Engineer: The target is a bacterial DUF2283 domain-containing protein: MTIEYSKEADAIYVYFKEEFVAKSKEIEDGVVIDFDEKGQLIGIEVLDVSQRFSLSDIVNVNIENLPVEAVSK

The starting antibody Fv, numbered sequentially along each chain, is: VH: EVQLLESGGGLVQPGGSLRLSCAVSGITFSKYWMNWVRQAPGKGLEWIGIIYSDGTTYYATWAKGRFTISRDNSKNTVYLQMNSLRAEDTAVYYCARLNNLGGFRRRIDLWGQGTLVTVSS VL: DIQMTQSPSSVSASVGDRVTITCQSSPSISSKFLSWYQQKPGKAPKLLIYEASKLQSGVPSRFSGSGSGTDFTLTISSLQPEDFATYYCGGYDIRNRGYTFGGGTKVEIK

This is the structural model for those sequences.
Amino acid sequence: MTIEYSKEADAIYVYFKEEFVAKSKEIEDGVVIDFDEKGQLIGIEVLDVSQRFSLSDIVNVNIENLPVEAVSK
Amino acid sequence: EVQLLESGGGLVQPGGSLRLSCAVSGITFSKYWMNWVRQAPGKGLEWIGIIYSDGTTYYATWAKGRFTISRDNSKNTVYLQMNSLRAEDTAVYYCARLNNLGGFRRRIDLWGQGTLVTVSS
Amino acid sequence: DIQMTQSPSSVSASVGDRVTITCQSSPSISSKFLSWYQQKPGKAPKLLIYEASKLQSGVPSRFSGSGSGTDFTLTISSLQPEDFATYYCGGYDIRNRGYTFGGGTKVEIK
């Protein structure tokens, strides 16, 4: 999973996988879901990030209950 | 190398119909979003519409109802069906690739050479 | 829908001049989706600048882009003979899931 922040665009894009976007759907103003050709989620875009979050809310990432053995391999 | 090649342009009378084709080679066509853009003589670029890789289409407000975009992934071809043509539809018609690899990478990055449509009696 | 207004509509300039072209969007556009295109007579447009400020591969460093929100600028630091062309801003409108272009700016030799 990759999180890309752009201060210039005031936006975040979360990639679950890097894949060609087949369809994008805005589910609310400034929140867009990207799907592949099989209809599977591949990414989420959030615009107007400074209006929604502080920078500290988005630079600190916590992944809880992650299987450590699967990640360390 | 990637090529976009438009065809099907020509002279047509007002009220007529015409279908343009854009043959695509050198890429995995089925994964890319494709646009049609026109340019009247001496004028600027005017976006017509887009077809997504899943076949979903969106159009400029002025083009809705008269212009239809479709694609045939087995032939690596995108089409523009134009109906009820008017003199103001006289233009060079370009097909153009929108790069839709995930993230913020959405831009038209490749253009065909264009095909001329002339609407005149 | 996003509308883009370019200015000036034309510029008459000499080789070696600095040329500045502006693009104003209404409403604002993400700079990540703002591009600049060059078109020579009888040719298709080509991508020059993407994400408002990033040069496409093969584009000379005399071209630069800047801006965000509603105001964007293309600058040619020292005009060359091959730079006489028409320039367009353009961009992806993520909310309406389409594309748009400015009206163009023609750069002519003085």

Analyst: All the structures and outcomes here are model predictions rather than measurements.

Engineer: What happens with heavy Ser53Thr in CDR-H2 and light Arg95Leu in CDR-L3?

Analyst: The starting design has no reliable pose, so neither original residue has known partners. Predicted affinity falls, and the start remains the template. The variant is equally hard to place, leaving no contacts to explain the decline.

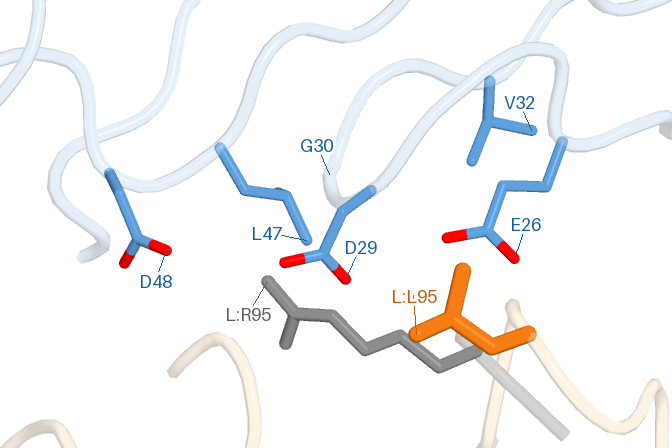
Light Arg95Leu with target Glu26, Asp29, Leu47 and Asp48, showing the old side chain in gray, the new in orange and the target in blue. Dashes in these pictures mark polar contacts in a single prediction; the text goes by what most predictions agree on, which may be fewer bonds.

Engineer: And heavy Gly102Thr in CDR-H3 with light Ile94Leu in CDR-L3?

Analyst: Again there are no dependable contacts beforehand. Predicted affinity rises, making this the template. A pose emerges in which heavy Thr102 nestles against target Tyr13, Tyr15 and Ile42 and hydrogen-bonds to the backbone of target Lys17 and Glu19. Light Leu94 meets target Val32, Glu45 and Leu47. Threonine's methyl and hydroxyl plausibly suit a site that is both greasy and polar, though either mutation could drive the gain.

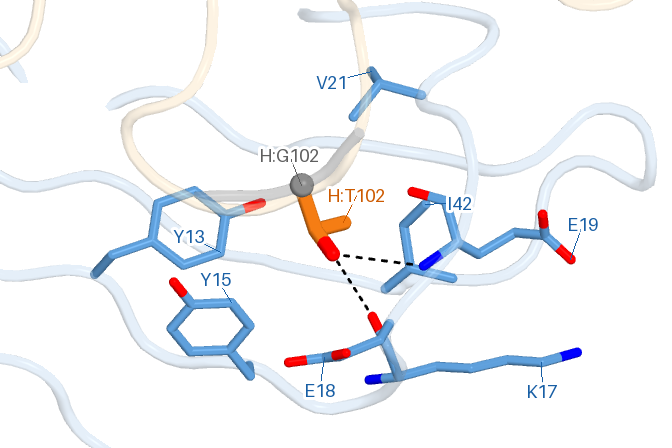
Heavy Gly102Thr with target Tyr13, Tyr15, Lys17, Glu19 and Ile42.

Engineer: What does light Ser30Ala do in CDR-L1?

Analyst: The serine rests on target Ala9. Predicted affinity hardly moves, so the template stays. Alanine keeps that contact, suggesting the hydroxyl adds little here. Elsewhere, heavy Arg106 loses its hydrogen bond to target Ser24.

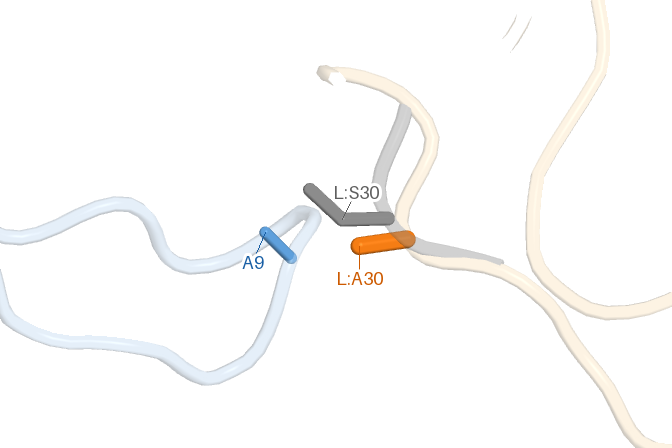
Light Ser30Ala beside target Ala9.

Engineer: How about heavy Asp54Tyr, in CDR-H2?

Analyst: The aspartate only grazes target Ala22 and Lys23. With tyrosine, predicted affinity falls and the mutation is dropped. The pose becomes uncertain, so contacts offer no explanation, though a small acid may suit the neighboring lysine better than a bulky ring.

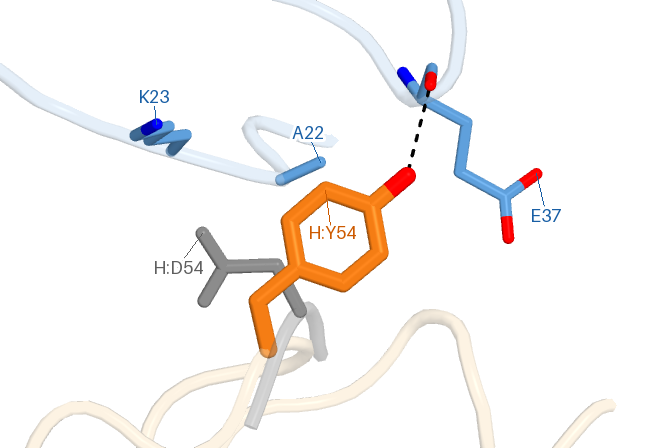
Heavy Asp54Tyr with target Ala22, Lys23 and Glu37.

Engineer: What comes of heavy Leu101Trp in CDR-H3?

Analyst: The leucine lies against target Glu19 and Phe20. Predicted affinity is about level, and leucine stays. Tryptophan additionally reaches target Glu18, but heavy Arg105 loses its salt bridge to that residue, and heavy Thr102 its bond to target Lys17. Extra packing may be offset by lost polar contacts.

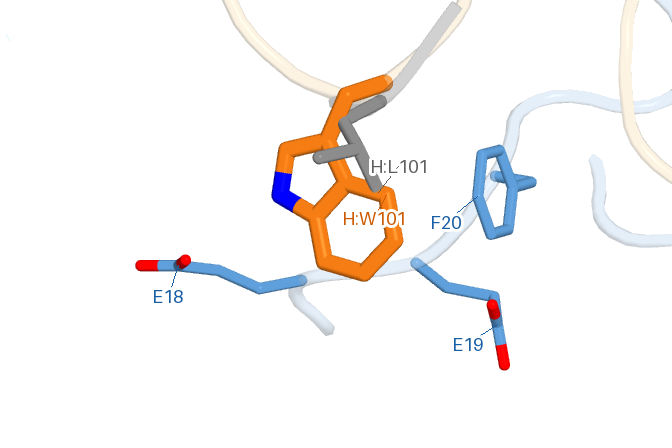
Heavy Leu101Trp with target Glu18, Glu19 and Phe20.

Engineer: And light Lys32Ile, in CDR-L1?

Analyst: The lysine forms a salt bridge with target Glu4 and leans on target Ser6. The variant becomes the template, as predicted affinity rises. Isoleucine contacts target Ala9 and Leu47, neighboring light residues gain packing, and heavy Phe104 reaches target Ser6. Closer nonpolar contact seems to outweigh the loss of salt bridges here and at heavy Lys31 and Arg105.

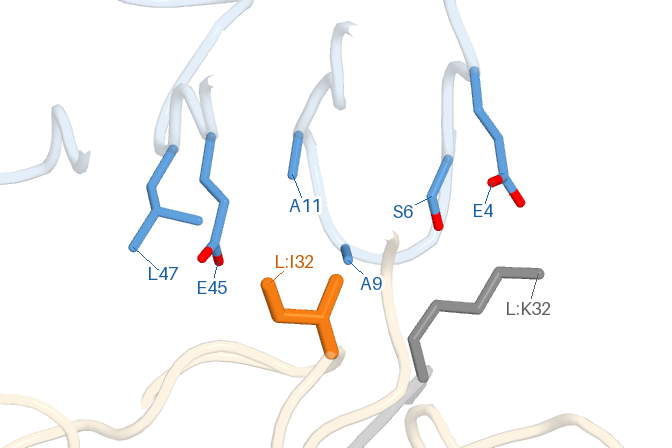
Light Lys32Ile with target Glu4, Ser6, Ala9 and Leu47.

Engineer: What if heavy Phe104Leu in CDR-H3 is paired with light Leu94Phe?

Analyst: Heavy Phe104 spreads across target Glu4, Ser6, Ala11, Ile12 and Tyr13, while light Leu94 touches target Val32. Predicted affinity falls sharply, so the template is retained. No trustworthy pose survives. Losing the broad ring contact could be responsible, as could crowding at light 94.

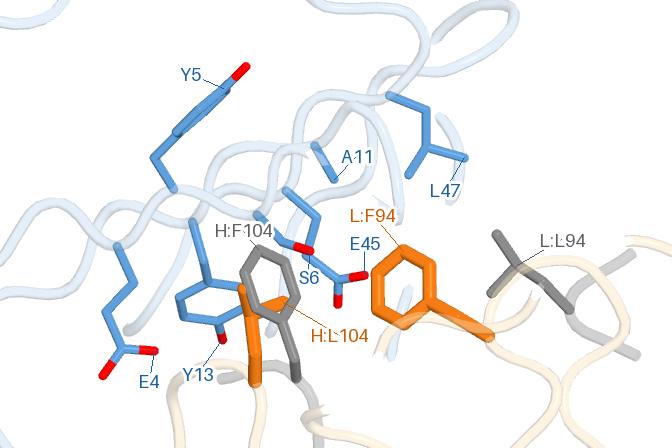
Heavy Phe104Leu/light Leu94Phe with target Glu4, Ser6, Tyr13, Glu45 and Leu47.

Engineer: How does heavy Trp33Phe/Phe104Thr fare?

Analyst: Heavy Trp33, in CDR-H1, presses on target Val21 and hydrogen-bonds to its backbone, while heavy Phe104 covers the patch around target Ala11 and Tyr13. There is a fall in predicted affinity, and neither mutation is kept. Heavy Phe33, lacking the indole NH, touches target Ala22 instead, and heavy Thr104 holds no lasting contact. Both losses probably matter, and new salt bridges from heavy Lys31 and Arg105 do not make up for them.

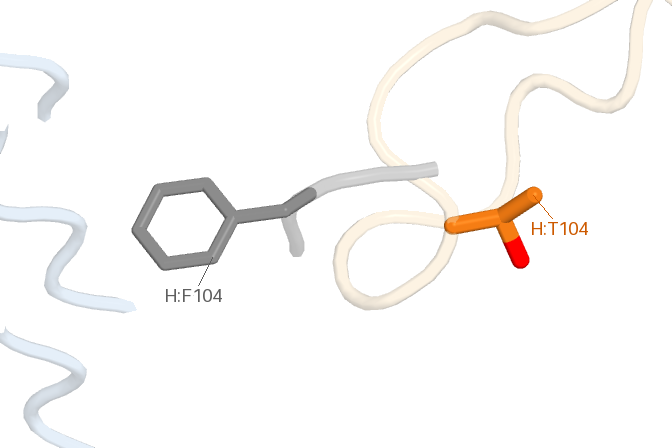
Heavy Phe104Thr with the old binder overlaid on the new pose, and no target residue near enough to draw.

Engineer: What about heavy Tyr32Phe in CDR-H1 with light Ser30Phe?

Analyst: Heavy Tyr32 sits against target Phe20, and light Ser30 now against target Leu47. Predicted affinity is essentially unchanged, as is the template. Heavy Phe32 preserves its contact, hinting that the hydroxyl is dispensable. Light Phe30 adds target Gly30 and Asp48, but light Ser31 lets go of target Ala9, so gains and losses may cancel.

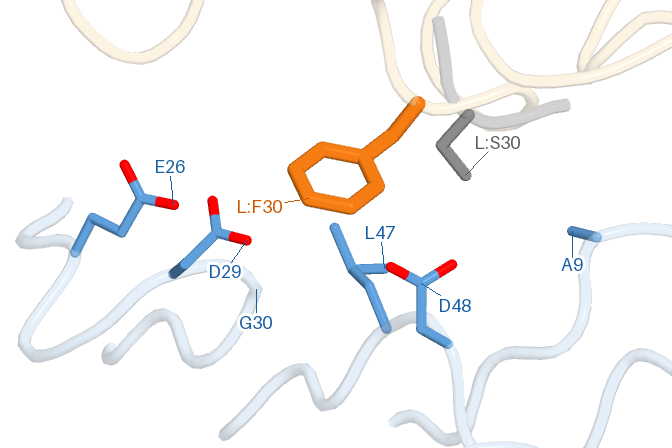
Light Ser30Phe with target Ala9, Gly30, Leu47 and Asp48.

Engineer: What does heavy Phe104Leu do alone?

Analyst: It replaces the ring lying across the target's surface from Glu4 to Tyr13. Predicted affinity falls steeply, and phenylalanine stays. The pose is again unresolved, so this mutation suffices to do damage without light Leu94Phe. Hydrophobicity alone seems insufficient, and the site probably needs a broad, flat side chain.

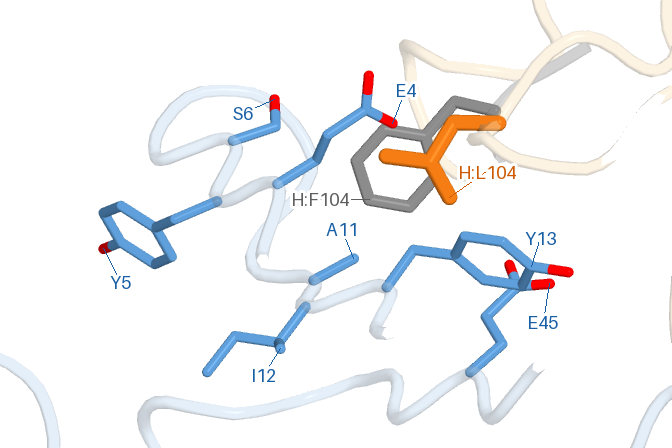
Heavy Phe104Leu with target Glu4, Ser6, Ala11, Ile12 and Tyr13.

Engineer: And heavy Arg106Phe, further along CDR-H3?

Analyst: The arginine makes salt bridges with target Asp34 and Glu45 and a hydrogen bond with target Ser24. A large fall in predicted affinity follows, leaving the template as it is. The complex no longer settles into a credible pose. Phenylalanine can neither pair with acids nor donate hydrogen bonds, which is the likely cost.

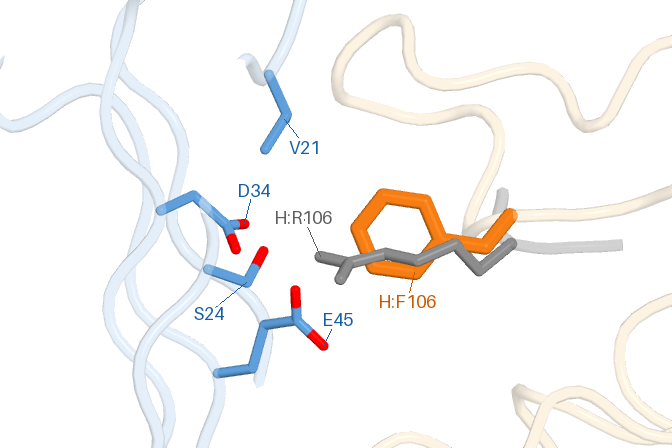
Heavy Arg106Phe with target Ser24, Asp34 and Glu45.

Engineer: How does light Ser30Ala behave on the present template?

Analyst: Here the serine contacts target Leu47. This time predicted affinity rises, and alanine joins the template. It settles on target Glu8 and Ala9, while heavy Ser53 and Asp54 engage target Ala22 and heavy Lys31 pairs with target Glu37. Heavy Arg106 gives up target Ser24 and Asp34, so those particular bonds look dispensable. The templates for the two alanine variants differ only by light Lys32Ile, suggesting that the benefit depends on that neighbor.

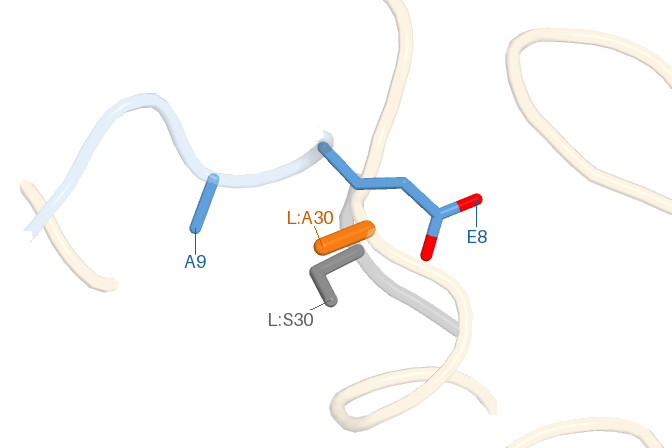
Light Ser30Ala with target Glu8 and Ala9, the old binder overlaid on the new pose.

Engineer: What about heavy Leu98Ile in CDR-H3 with light Phe33Leu in CDR-L1?

Analyst: Heavy Leu98 has no persistent target contact, and light Phe33 just brushes target Ala9. Up goes predicted affinity, and both mutations are carried forward. Neither new residue holds onto the target, but light Arg95 gains a salt bridge to target Asp29. The effect may be indirect, through loop positioning, and cannot be assigned to either mutation.

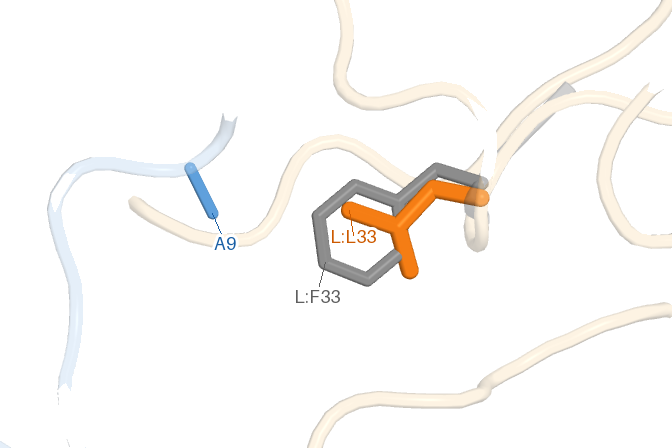
Light Phe33Leu with target Ala9.

Engineer: What happens with heavy Gly103Glu in CDR-H3?

Analyst: The glycine skims target Tyr13 and Tyr15. Predicted affinity falls a long way, so glycine remains. The glutamate lands near target Glu18, and heavy Phe104 loses contact with target Ser6. Repulsion between the acids is a likely cause, and the loop may also need glycine's flexibility.

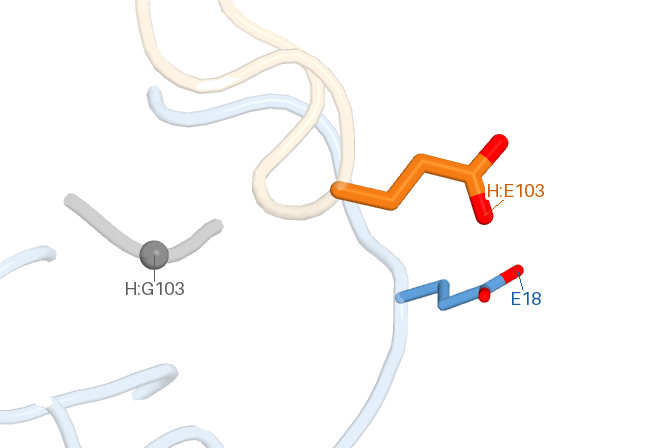
Heavy Gly103Glu near target Glu18, the old binder overlaid on the new pose.

Engineer: And heavy Tyr32Asn together with light Ile32Thr?

Analyst: Heavy Tyr32 leans on target Phe20, while light Ile32 now only lightly touches target Ser6 and Glu8. The pair is set aside because predicted affinity falls. Neither replacement keeps a stable contact, and light Ala30 and Ser31 lose their hold around target Glu8 and Ala9. New hydrogen bonds from heavy Arg105 and light Ser28 apparently cannot replace the packing lost with these smaller, polar side chains.

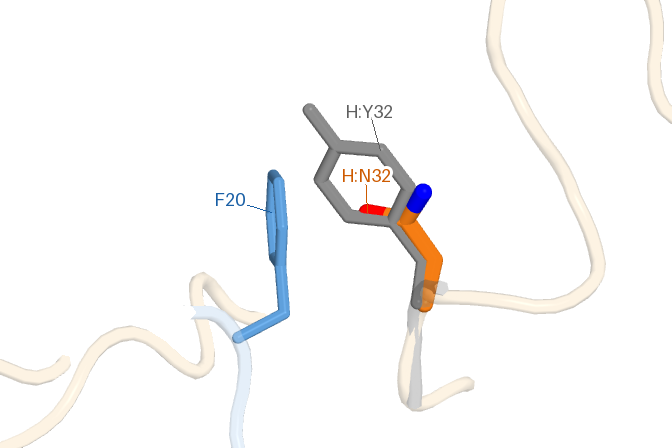
Heavy Tyr32Asn with target Phe20.

Engineer: What does heavy Asp54Tyr/Phe104Val give?

Analyst: Heavy Asp54 now rests on target Ala22 and Lys23, with a backbone hydrogen bond to the former, and heavy Phe104 occupies its usual patch. Predicted affinity falls heavily, and the template stands. Heavy Tyr54 reaches target Glu37 but loses the backbone bond. Heavy Val104 bonds through its backbone to target Glu4, yet its packing shrinks to target Tyr13. Both positions have suffered from single mutations, so both may contribute.

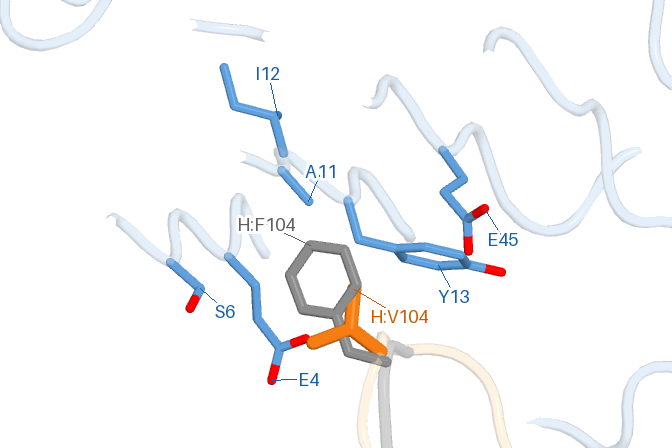
Heavy Phe104Val with target Glu4, Ser6, Ala11, Ile12 and Tyr13.

Engineer: How about heavy Tyr52Phe/Gly103Asp?

Analyst: Heavy Tyr52, in CDR-H2, has only glancing contact with target Ala22 and Ser24, as heavy Gly103 does with target Tyr13 and Tyr15. The fall in predicted affinity is large, and neither is adopted. Heavy Phe52 sits much as tyrosine does. Heavy Asp103 touches target Tyr15 but brings its charge close to target Glu18. That echoes the glutamate variant, making the acid the likelier cause, though it is not isolated here.

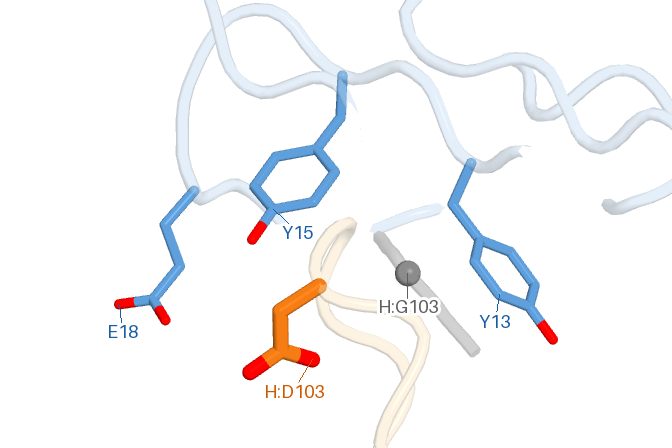
Heavy Gly103Asp with target Tyr13, Tyr15 and Glu18.

Engineer: And heavy Thr102Pro with light Ala30Ser?

Analyst: Heavy Thr102 fits against target Tyr13, Tyr15 and Ile42 and bonds to the backbone of target Lys17 and Glu19. Light Ala30 lies on target Glu8 and Ala9. Predicted affinity falls markedly, so the template is kept. Proline still meets the tyrosines but, having neither hydroxyl nor backbone NH, loses the hydrogen bonds. That probably hurts, although light Ser30, despite keeping the same partners, also reverses an earlier gain.

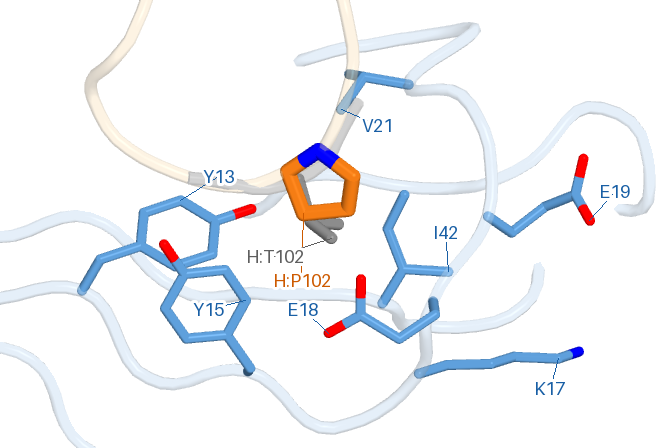
Heavy Thr102Pro with target Tyr13, Tyr15, Lys17, Glu19 and Ile42.

Engineer: Which design comes out best overall?

Analyst: The one carrying heavy Leu98Ile/Gly102Thr and light Ser30Ala/Lys32Ile/Phe33Leu/Ile94Leu. It has a confident modelled interface and far higher predicted affinity than the start.

Its sequence is: VH: EVQLLESGGGLVQPGGSLRLSCAVSGITFSKYWMNWVRQAPGKGLEWIGIIYSDGTTYYATWAKGRFTISRDNSKNTVYLQMNSLRAEDTAVYYCARINNLTGFRRRIDLWGQGTLVTVSS VL: DIQMTQSPSSVSASVGDRVTITCQSSPSIASILLSWYQQKPGKAPKLLIYEASKLQSGVPSRFSGSGSGTDFTLTISSLQPEDFATYYCGGYDLRNRGYTFGGGTKVEIK

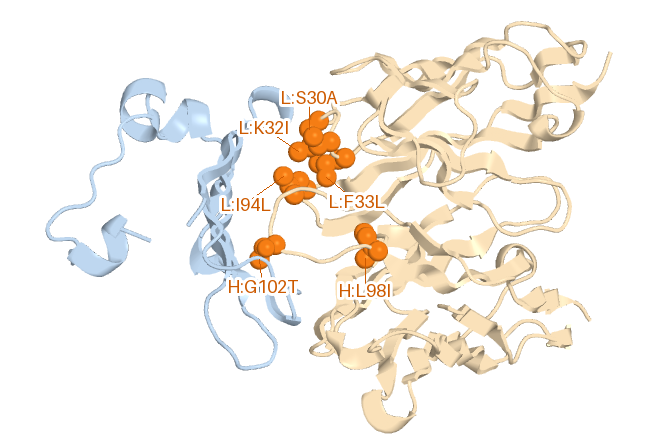
The final complex, with the target pale blue, the binder pale orange and side chains that differ from the start as orange spheres.

Engineer: So what does this target want from a binder?

Analyst: The predictions favor an interface centered on CDR-H3. Heavy 104 wants a broad aromatic ring over the target's Ala11 to Tyr13 patch. Heavy 102 suits threonine, which combines packing on the target's tyrosines with hydrogen bonds to its backbone, and heavy 103 is best left as glycine. Heavy Trp33 and Asn100 bond to the backbone of target Val21, and heavy Asp54 to that of target Ala22, while a ring at heavy 32 and leucine at heavy 101 cover target Phe20.

On the light chain, they favor alanine at 30 beside isoleucine at 32, near target Glu8 and Ala9, with Leu94 against target Glu45 and Leu47. Positive charges complement the target's acids: heavy Lys31 pairs with target Glu37, heavy Arg105 with target Glu4, light Arg95 with target Asp29 and Asp48, and light Arg97 with target Glu26. Heavy Arg106 also seems worth keeping, although it has no firm contact in the final model.

The predictions disfavor smaller side chains at heavy 104, acids at heavy 103 near target Glu18, tyrosine at heavy 54, phenylalanine at heavy 106 and probably proline at heavy 102.